The binder covers a mostly helical surface of bacterial acyl carrier protein, where the nonpolar side chains of L40, L42, V43, M47 and I62 lie among acidic residues, including D38, D44, E50, D51 and D59.

Target sequence: MEEREIREKVARVVKEKLGVEDDKIVDSAEYVKDLGADSLALVDIAMALEDEFGVKIPDEDINKITTIGATISYIKEHLG

Starting minibinder, 93 residues: SGKDLAAIMAVLNKIIDLLEKVVETGEQKAMLAKIKRMAGEPEPDFLAIVKEIDKLVATLDLTEKERNEIERNMLSFVRLVRERERRERERNQ

Computed backbone of the complex, before any changes:
Amino acid sequence: MEEREIREKVARVVKEKLGVEDDKIVDSAEYVKDLGADSLALVDIAMALEDEFGVKIPDEDINKITTIGATISYIKEHLG
Amino acid sequence: SGKDLAAIMAVLNKIIDLLEKVVETGEQKAMLAKIKRMAGEPEPDFLAIVKEIDKLVATLDLTEKERNEIERNMLSFVRLVRERERRERERNQ
Repeated sequence: MEEREIREKVARVVKEKLGVEDDKIVDSAEYVKDLGADSLALVDIAMALEDEFGVKIPDEDINKITTIGATISYIKEHLG
Repeated sequence: SGKDLAAIMAVLNKIIDLLEKVVETGEQKAMLAKIKRMAGEPEPDFLAIVKEIDKLVATLDLTEKERNEIERNMLSFVRLVRERERRERERNQ
């Protein structure tokens, strides 16, 4: 899967779960600090990404993927 | 099922124990007391409890270690609640 497709799918999930505009979805954006996510939203995003990409994101890894860019990197590493 | 509920309650009780160690003001203690009452109901509203915990955490001056431990347990709690909801929806289809 090309990185552009991963980015498009991640952006769609994040926009759907957080209701943010596309221009806020940049690699450095922090889910909590910049995009206003709470604990419920973070889990909802993680579960939606799992379904979208067919990957597993354990709870201990959710704390590591704090930005859009880190999320994209995580998915690239776990798609195989 | 009863195993799902037991797992949820175990993590929730862990979060409550962590919060008890860090609340300081009368207001924070009152917020935690409310969370404990909600958790003690025969059928707790876990999503409402998540919101109350997030509200309390926003008032706390936590070290990085304390924040990471509370956040990790909160994510586990919410995921267990959401997975239970998903399984219940799938059974009803």

At the start, helix 4 of the binder supplies most of the interface. Its L75 and V78 rest on the nonpolar patch, S76 hydrogen-bonds to target D59, and R79, R82 and R86 form salt bridges with target carboxylates. From helix 3, D54 hydrogen-bonds to target S39.

All structures and outcomes here reflect a computational prediction of the interface, and none is a laboratory measurement. Each design is made from, and compared with, the best design so far, called the template. Edits always refer to the binder.

## Design 1: L47M

With L47M in helix 3, the design is predicted to bind far worse. Binder L47 only grazes target L40, and the methionine variant cannot be placed reliably on the target, so there are no new contacts to explain the loss. The starting design remains the template.

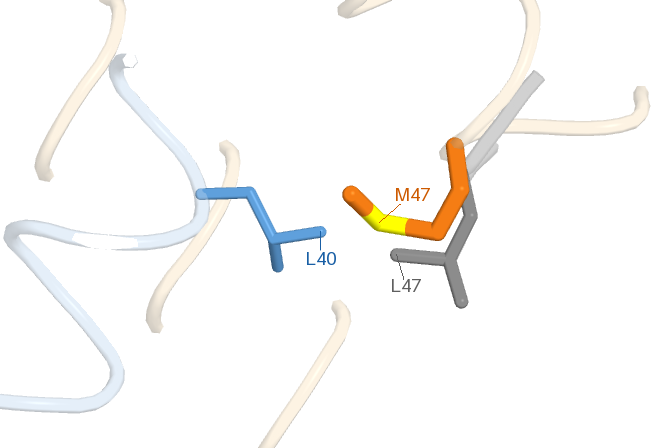
L47M beside target L40, with the old side chain in gray, the new one in orange and the target's residues in blue. Throughout, dashed lines are the polar contacts of just the one model drawn; the text goes by what most predictions agree on, which may be fewer bonds.

## Design 2: K51R

K51R, also in helix 3, leaves predicted binding about the same. Neither lysine nor arginine keeps a stable contact with the target in this background, and the exchange preserves a long, positively charged side chain. The edit is not kept.

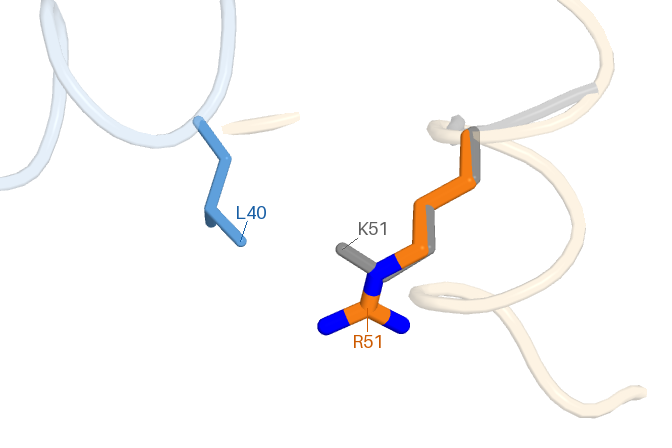
K51R, shown with target L40.

## Design 3: L47D

The L47D design is predicted to bind far better and becomes the template. Where leucine scarcely reaches target L40, aspartate sits against it. Binder V50 and K51 now also meet L40, and binder V78 gains contact with target S39. A plausible reading is that a short, acidic side chain lets helix 3 settle against the target in a way that leucine and methionine do not. The aspartate itself forms no salt bridge with the target.

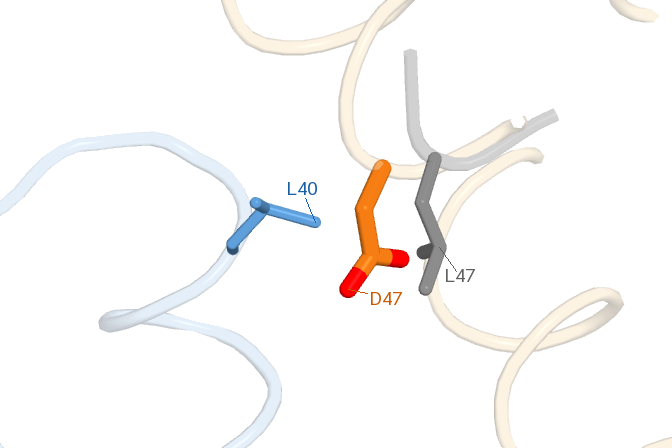
L47D next to target L40.

## Design 4: M74I

M74I in helix 4 gives a design that is predicted to bind better, and the edit is carried forward. Both side chains only brush target S39, and binder V78 loses its contact with that serine, so the contacts do not account for the gain. The less flexible isoleucine may help the binder's own packing.

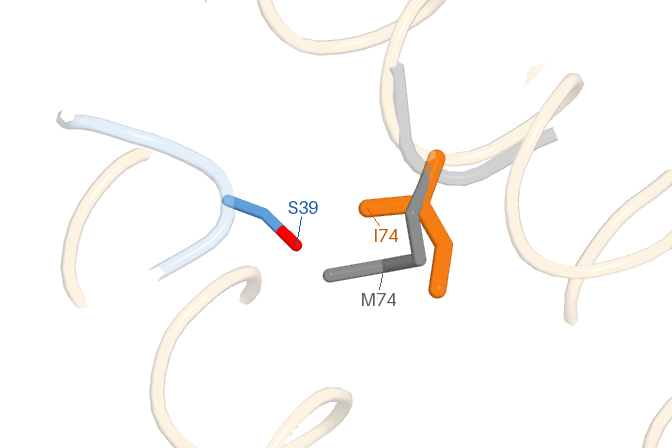
M74I near target S39.

## Design 5: K51Y+I74H

Combining K51Y+I74H produces a design predicted to bind far worse. In the current template, binder K51 lies against target L40 and forms a salt bridge with target D38, whereas tyrosine holds no lasting contact. Binder H74 gains a hydrogen bond to target S39, and binder V78 and R82 pick up contacts. However, binder D47 leaves target L40, and binder L75 leaves target L42 and V43. The lost charge pair and packing probably outweigh the gains, though neither edit can be blamed alone. Both are dropped.

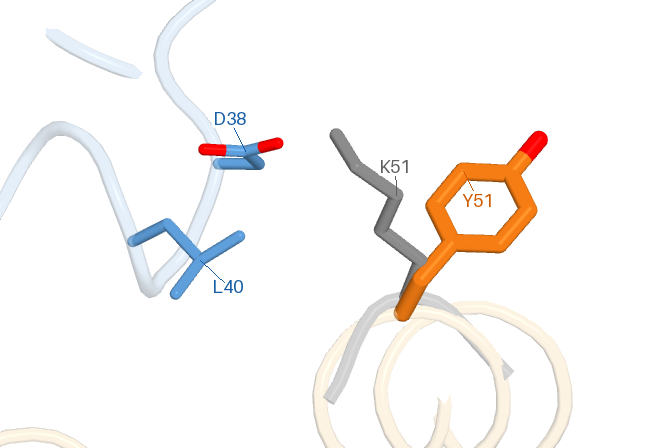
K51Y with target D38 and L40.

## Design 6: D47F+S76H

The D47F+S76H design is predicted to bind far worse, and the template stands. Locally little is lost: phenylalanine still meets target L40, and histidine keeps the hydrogen bond to target D59 while also leaning on it. Elsewhere, binder L75 gains target S39, but binder V50 and K51 separate from target L40, and binder R79 from target M47. A bulky residue at position 47 may hold helix 3 away, although the histidine could also contribute.

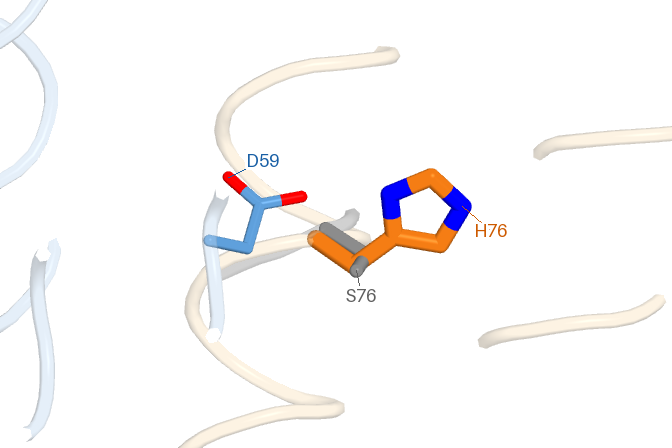
S76H beside target D59.

## Design 7: E52V+R72V

With E52V+R72V, the design is predicted to bind better, and both edits enter the template. Position 52 in helix 3 has no persistent target contact before or after. In helix 4, R72 touches target E60, while valine rests against both E60 and N63. Binder N68 gains a hydrogen bond to target N63, although binder R79 loses target M47. The smaller residue at 72 may let this part of the helix fit more closely, but neither edit is tested separately.

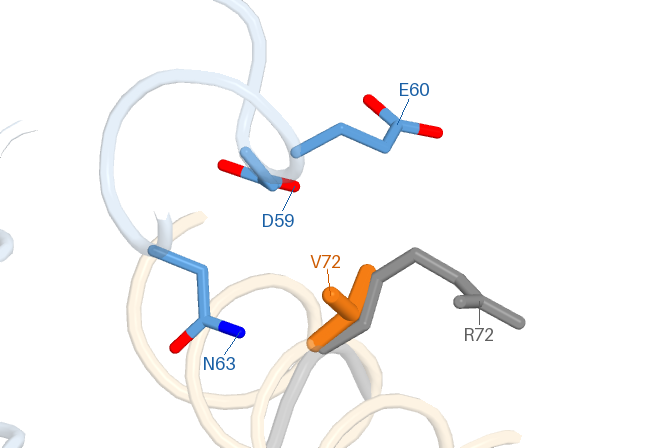
R72V with target D59, E60 and N63.

## Design 8: D47K

Reversing a charge with D47K yields a design predicted to bind worse, so aspartate stays. Both residues contact target L40, and the contacts offer no explanation. Together with the earlier variants, the result suggests that this position prefers a short or acidic side chain, despite the target's own negative charge.

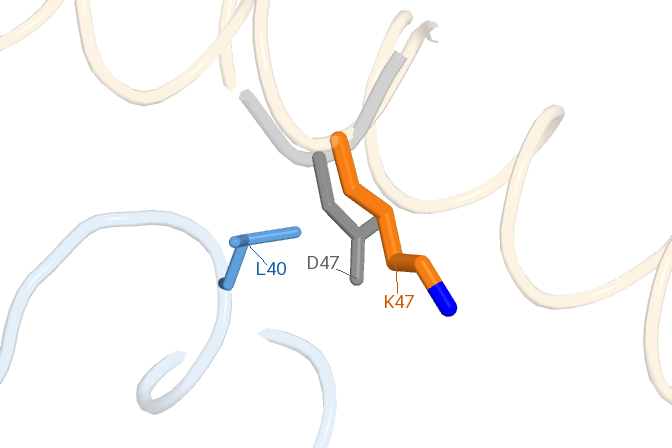
D47K next to target L40.

## Design 9: V50A

V50A in helix 3 makes little difference to predicted binding. Alanine reaches target L40 as valine does, which suggests that the extra methyl groups are dispensable here. The template retains valine.

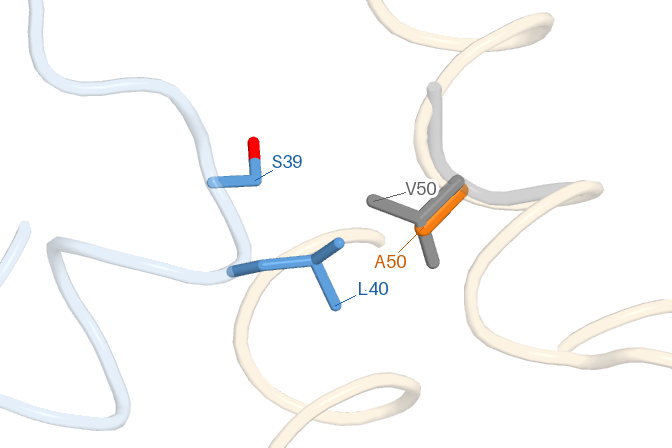
V50A with target S39 and L40.

## Design 10: N68E

The N68E design is predicted to bind about as well as the template and is not adopted. On helix 4, the asparagine's hydrogen bond to target N63 gives way to glancing contacts between glutamate and target N63 and K64. That bond therefore seems to contribute little, perhaps because water can satisfy the same polar groups.

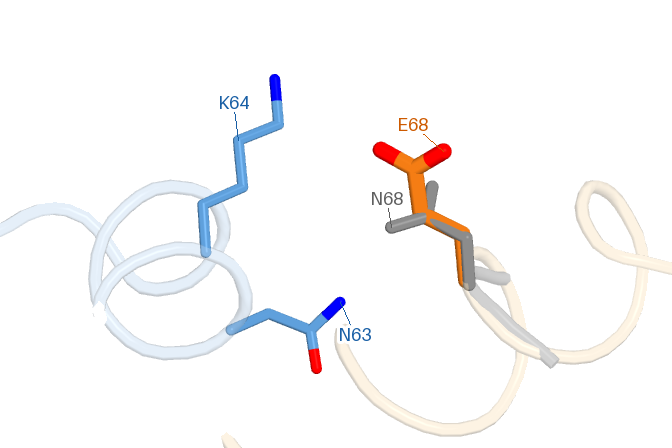
N68E near target N63 and K64.

## Design 11: V78F

After V78F in helix 4, the design is predicted to bind far worse. Valine and phenylalanine both lie against target L40 and V43, so the identity of the partners does not explain the drop. The likely difficulty is size, since a rigid aromatic ring may fit poorly where a valine already spans the gap between the proteins. V78 is retained.

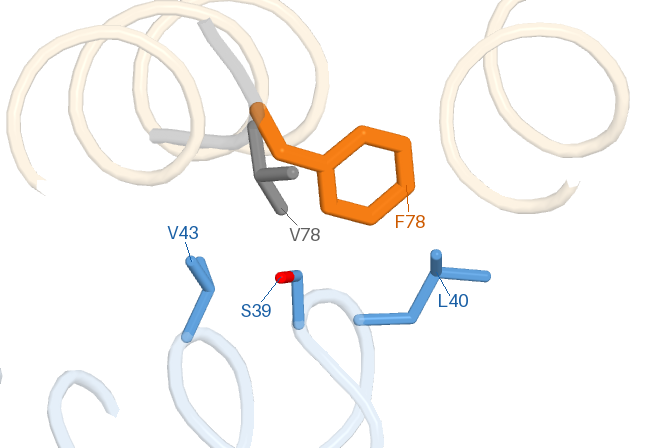
V78F with target S39, L40 and V43.

## Design 12: L75A

Predicted binding is essentially unchanged by L75A. From helix 4, leucine contacts target L42, V43, D59, I62 and N63, while alanine loses L42 and only skims the rest. The neighbours rearrange: binder E71 meets target N63 in place of binder N68 and V72, and binder R79 regains target M47 while approaching the like-charged target K56. These shifts may partly compensate, and a residue with many partners is evidently not always essential. The template keeps leucine.

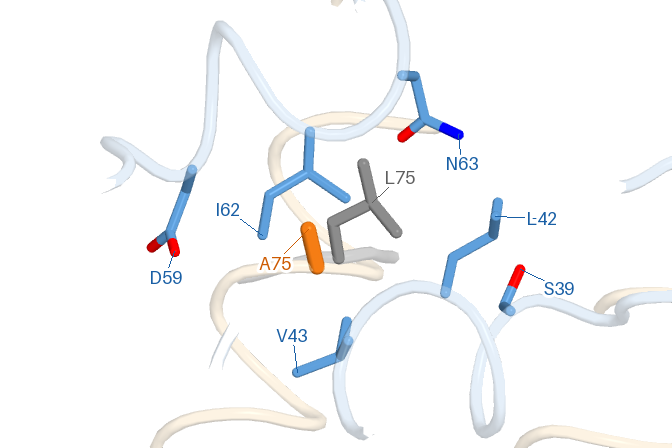
L75A among target S39, L42, V43, D59, I62 and N63.

## Design 13: A33K

With A33K, the design is predicted to bind neither better nor worse. The position lies in helix 2, and neither residue engages the target, so the added positive charge is probably too distant to matter. The template is unchanged.

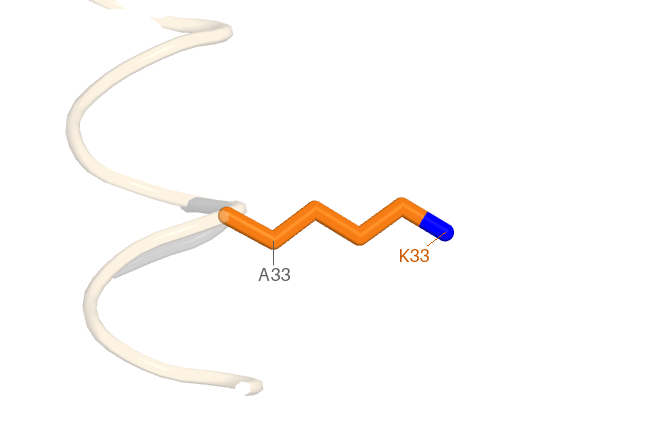
A33K, with no target residue close enough to be drawn.

## Design 14: V72K+R79N

The helix 4 pair V72K+R79N gives a design predicted to bind far worse, and it is set aside. Binder R79 forms salt bridges with target E50 and D59 and a hydrogen bond to the backbone of target I57. Asparagine reaches only D59, touching it and hydrogen-bonding to it. Lysine at 72 gives up the valine's contacts with target E60 and N63, and binder N68 and L75 also lose N63. Both sites deteriorate, so the loss cannot be assigned to either from this design alone.

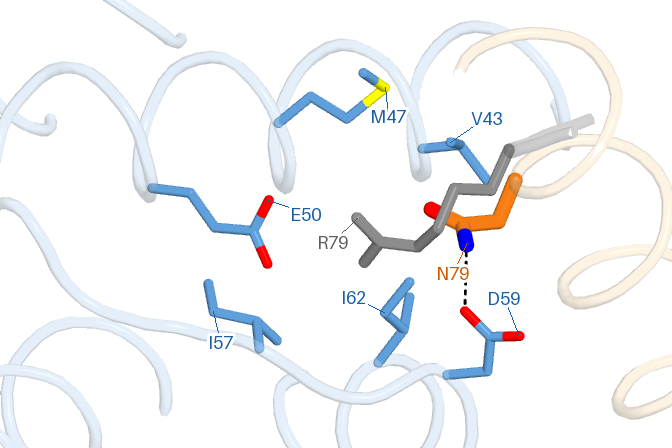
R79N with target V43, M47, E50, I57, D59 and I62.

## Design 15: K51R+R79Q

The K51R+R79Q design is predicted to bind far worse, leaving the template in place. Arginine at 51 preserves the lysine's contact with target L40. Glutamine at 79 loses the salt bridges and the backbone hydrogen bond, and merely brushes target V43 and D59. Binder V72 and L75 also part from target E60 and D59, respectively. R79Q is the likelier cause, since K51R alone is neutral in design 2, albeit on an earlier template.

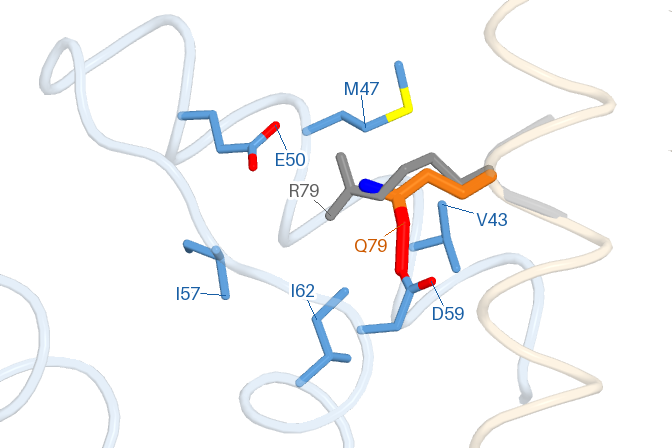
R79Q among target V43, M47, E50, I57, D59 and I62.

## Design 16: R79N

With R79N alone, the design is predicted to bind far worse, and arginine is retained. The links to target E50, D59 and the I57 backbone are replaced by faint contacts with target V43, M47 and D59. Binder V72 again loses target E60, and binder L75 loses target D59. Replacing this arginine is thus sufficient for a large predicted loss, probably because the shorter, neutral amides lack the reach and charge to bridge the carboxylates.

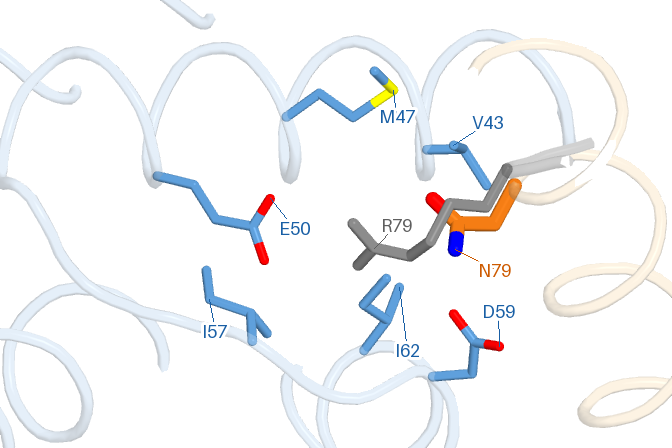
R79N, shown with target V43, M47, E50, I57, D59 and I62.

## The final design and what the target favors

The best design overall is design 7, which carries L47D+E52V+R72V+M74I. It is predicted to bind far better than the start, and its interface is modelled with confidence.

Final sequence: SGKDLAAIMAVLNKIIDLLEKVVETGEQKAMLAKIKRMAGEPEPDFDAIVKVIDKLVATLDLTEKERNEIEVNILSFVRLVRERERRERERNQ

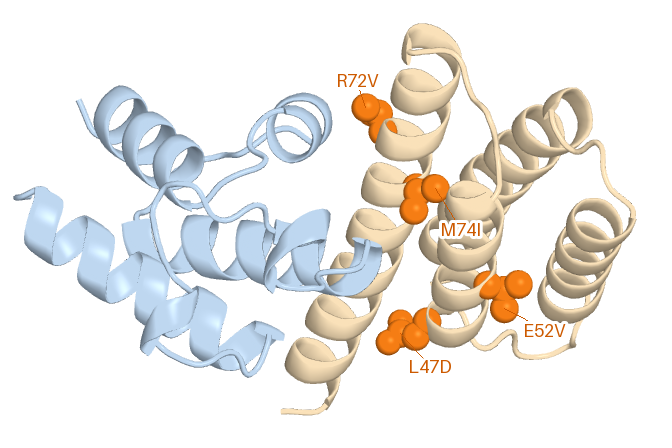
The whole final complex, with the target in pale blue, the binder in pale orange and the side chains that differ from the start as orange spheres.

The predictions favor a binder that places compact side chains against target L40 and V43 and reaches the nearby carboxylates with arginines. The clearest requirement is binder R79, which joins target E50, D59 and the I57 backbone. Binder R82 and R86 pair with target D44 and D51, and binder D54 and S76 hydrogen-bond to target S39 and D59, though none of these is varied alone.

Around target L40, the predictions favor aspartate at binder position 47 and a small nonpolar residue such as valine at 78, with either valine or alanine at 50. Isoleucine is preferred to methionine at 74, and valines at 52 and 72 are favored as a pair. Binder positions 33, 68 and 75 tolerate the substitutions tried.

The changes to avoid are a neutral amide at 79, an aromatic ring at 78, and leucine, methionine or lysine at 47, along with the combinations K51Y+I74H and D47F+S76H. Although the target is acidic, added lysines bring no predicted benefit in these designs, and positive charge appears to help where it can pair directly with a target carboxylate.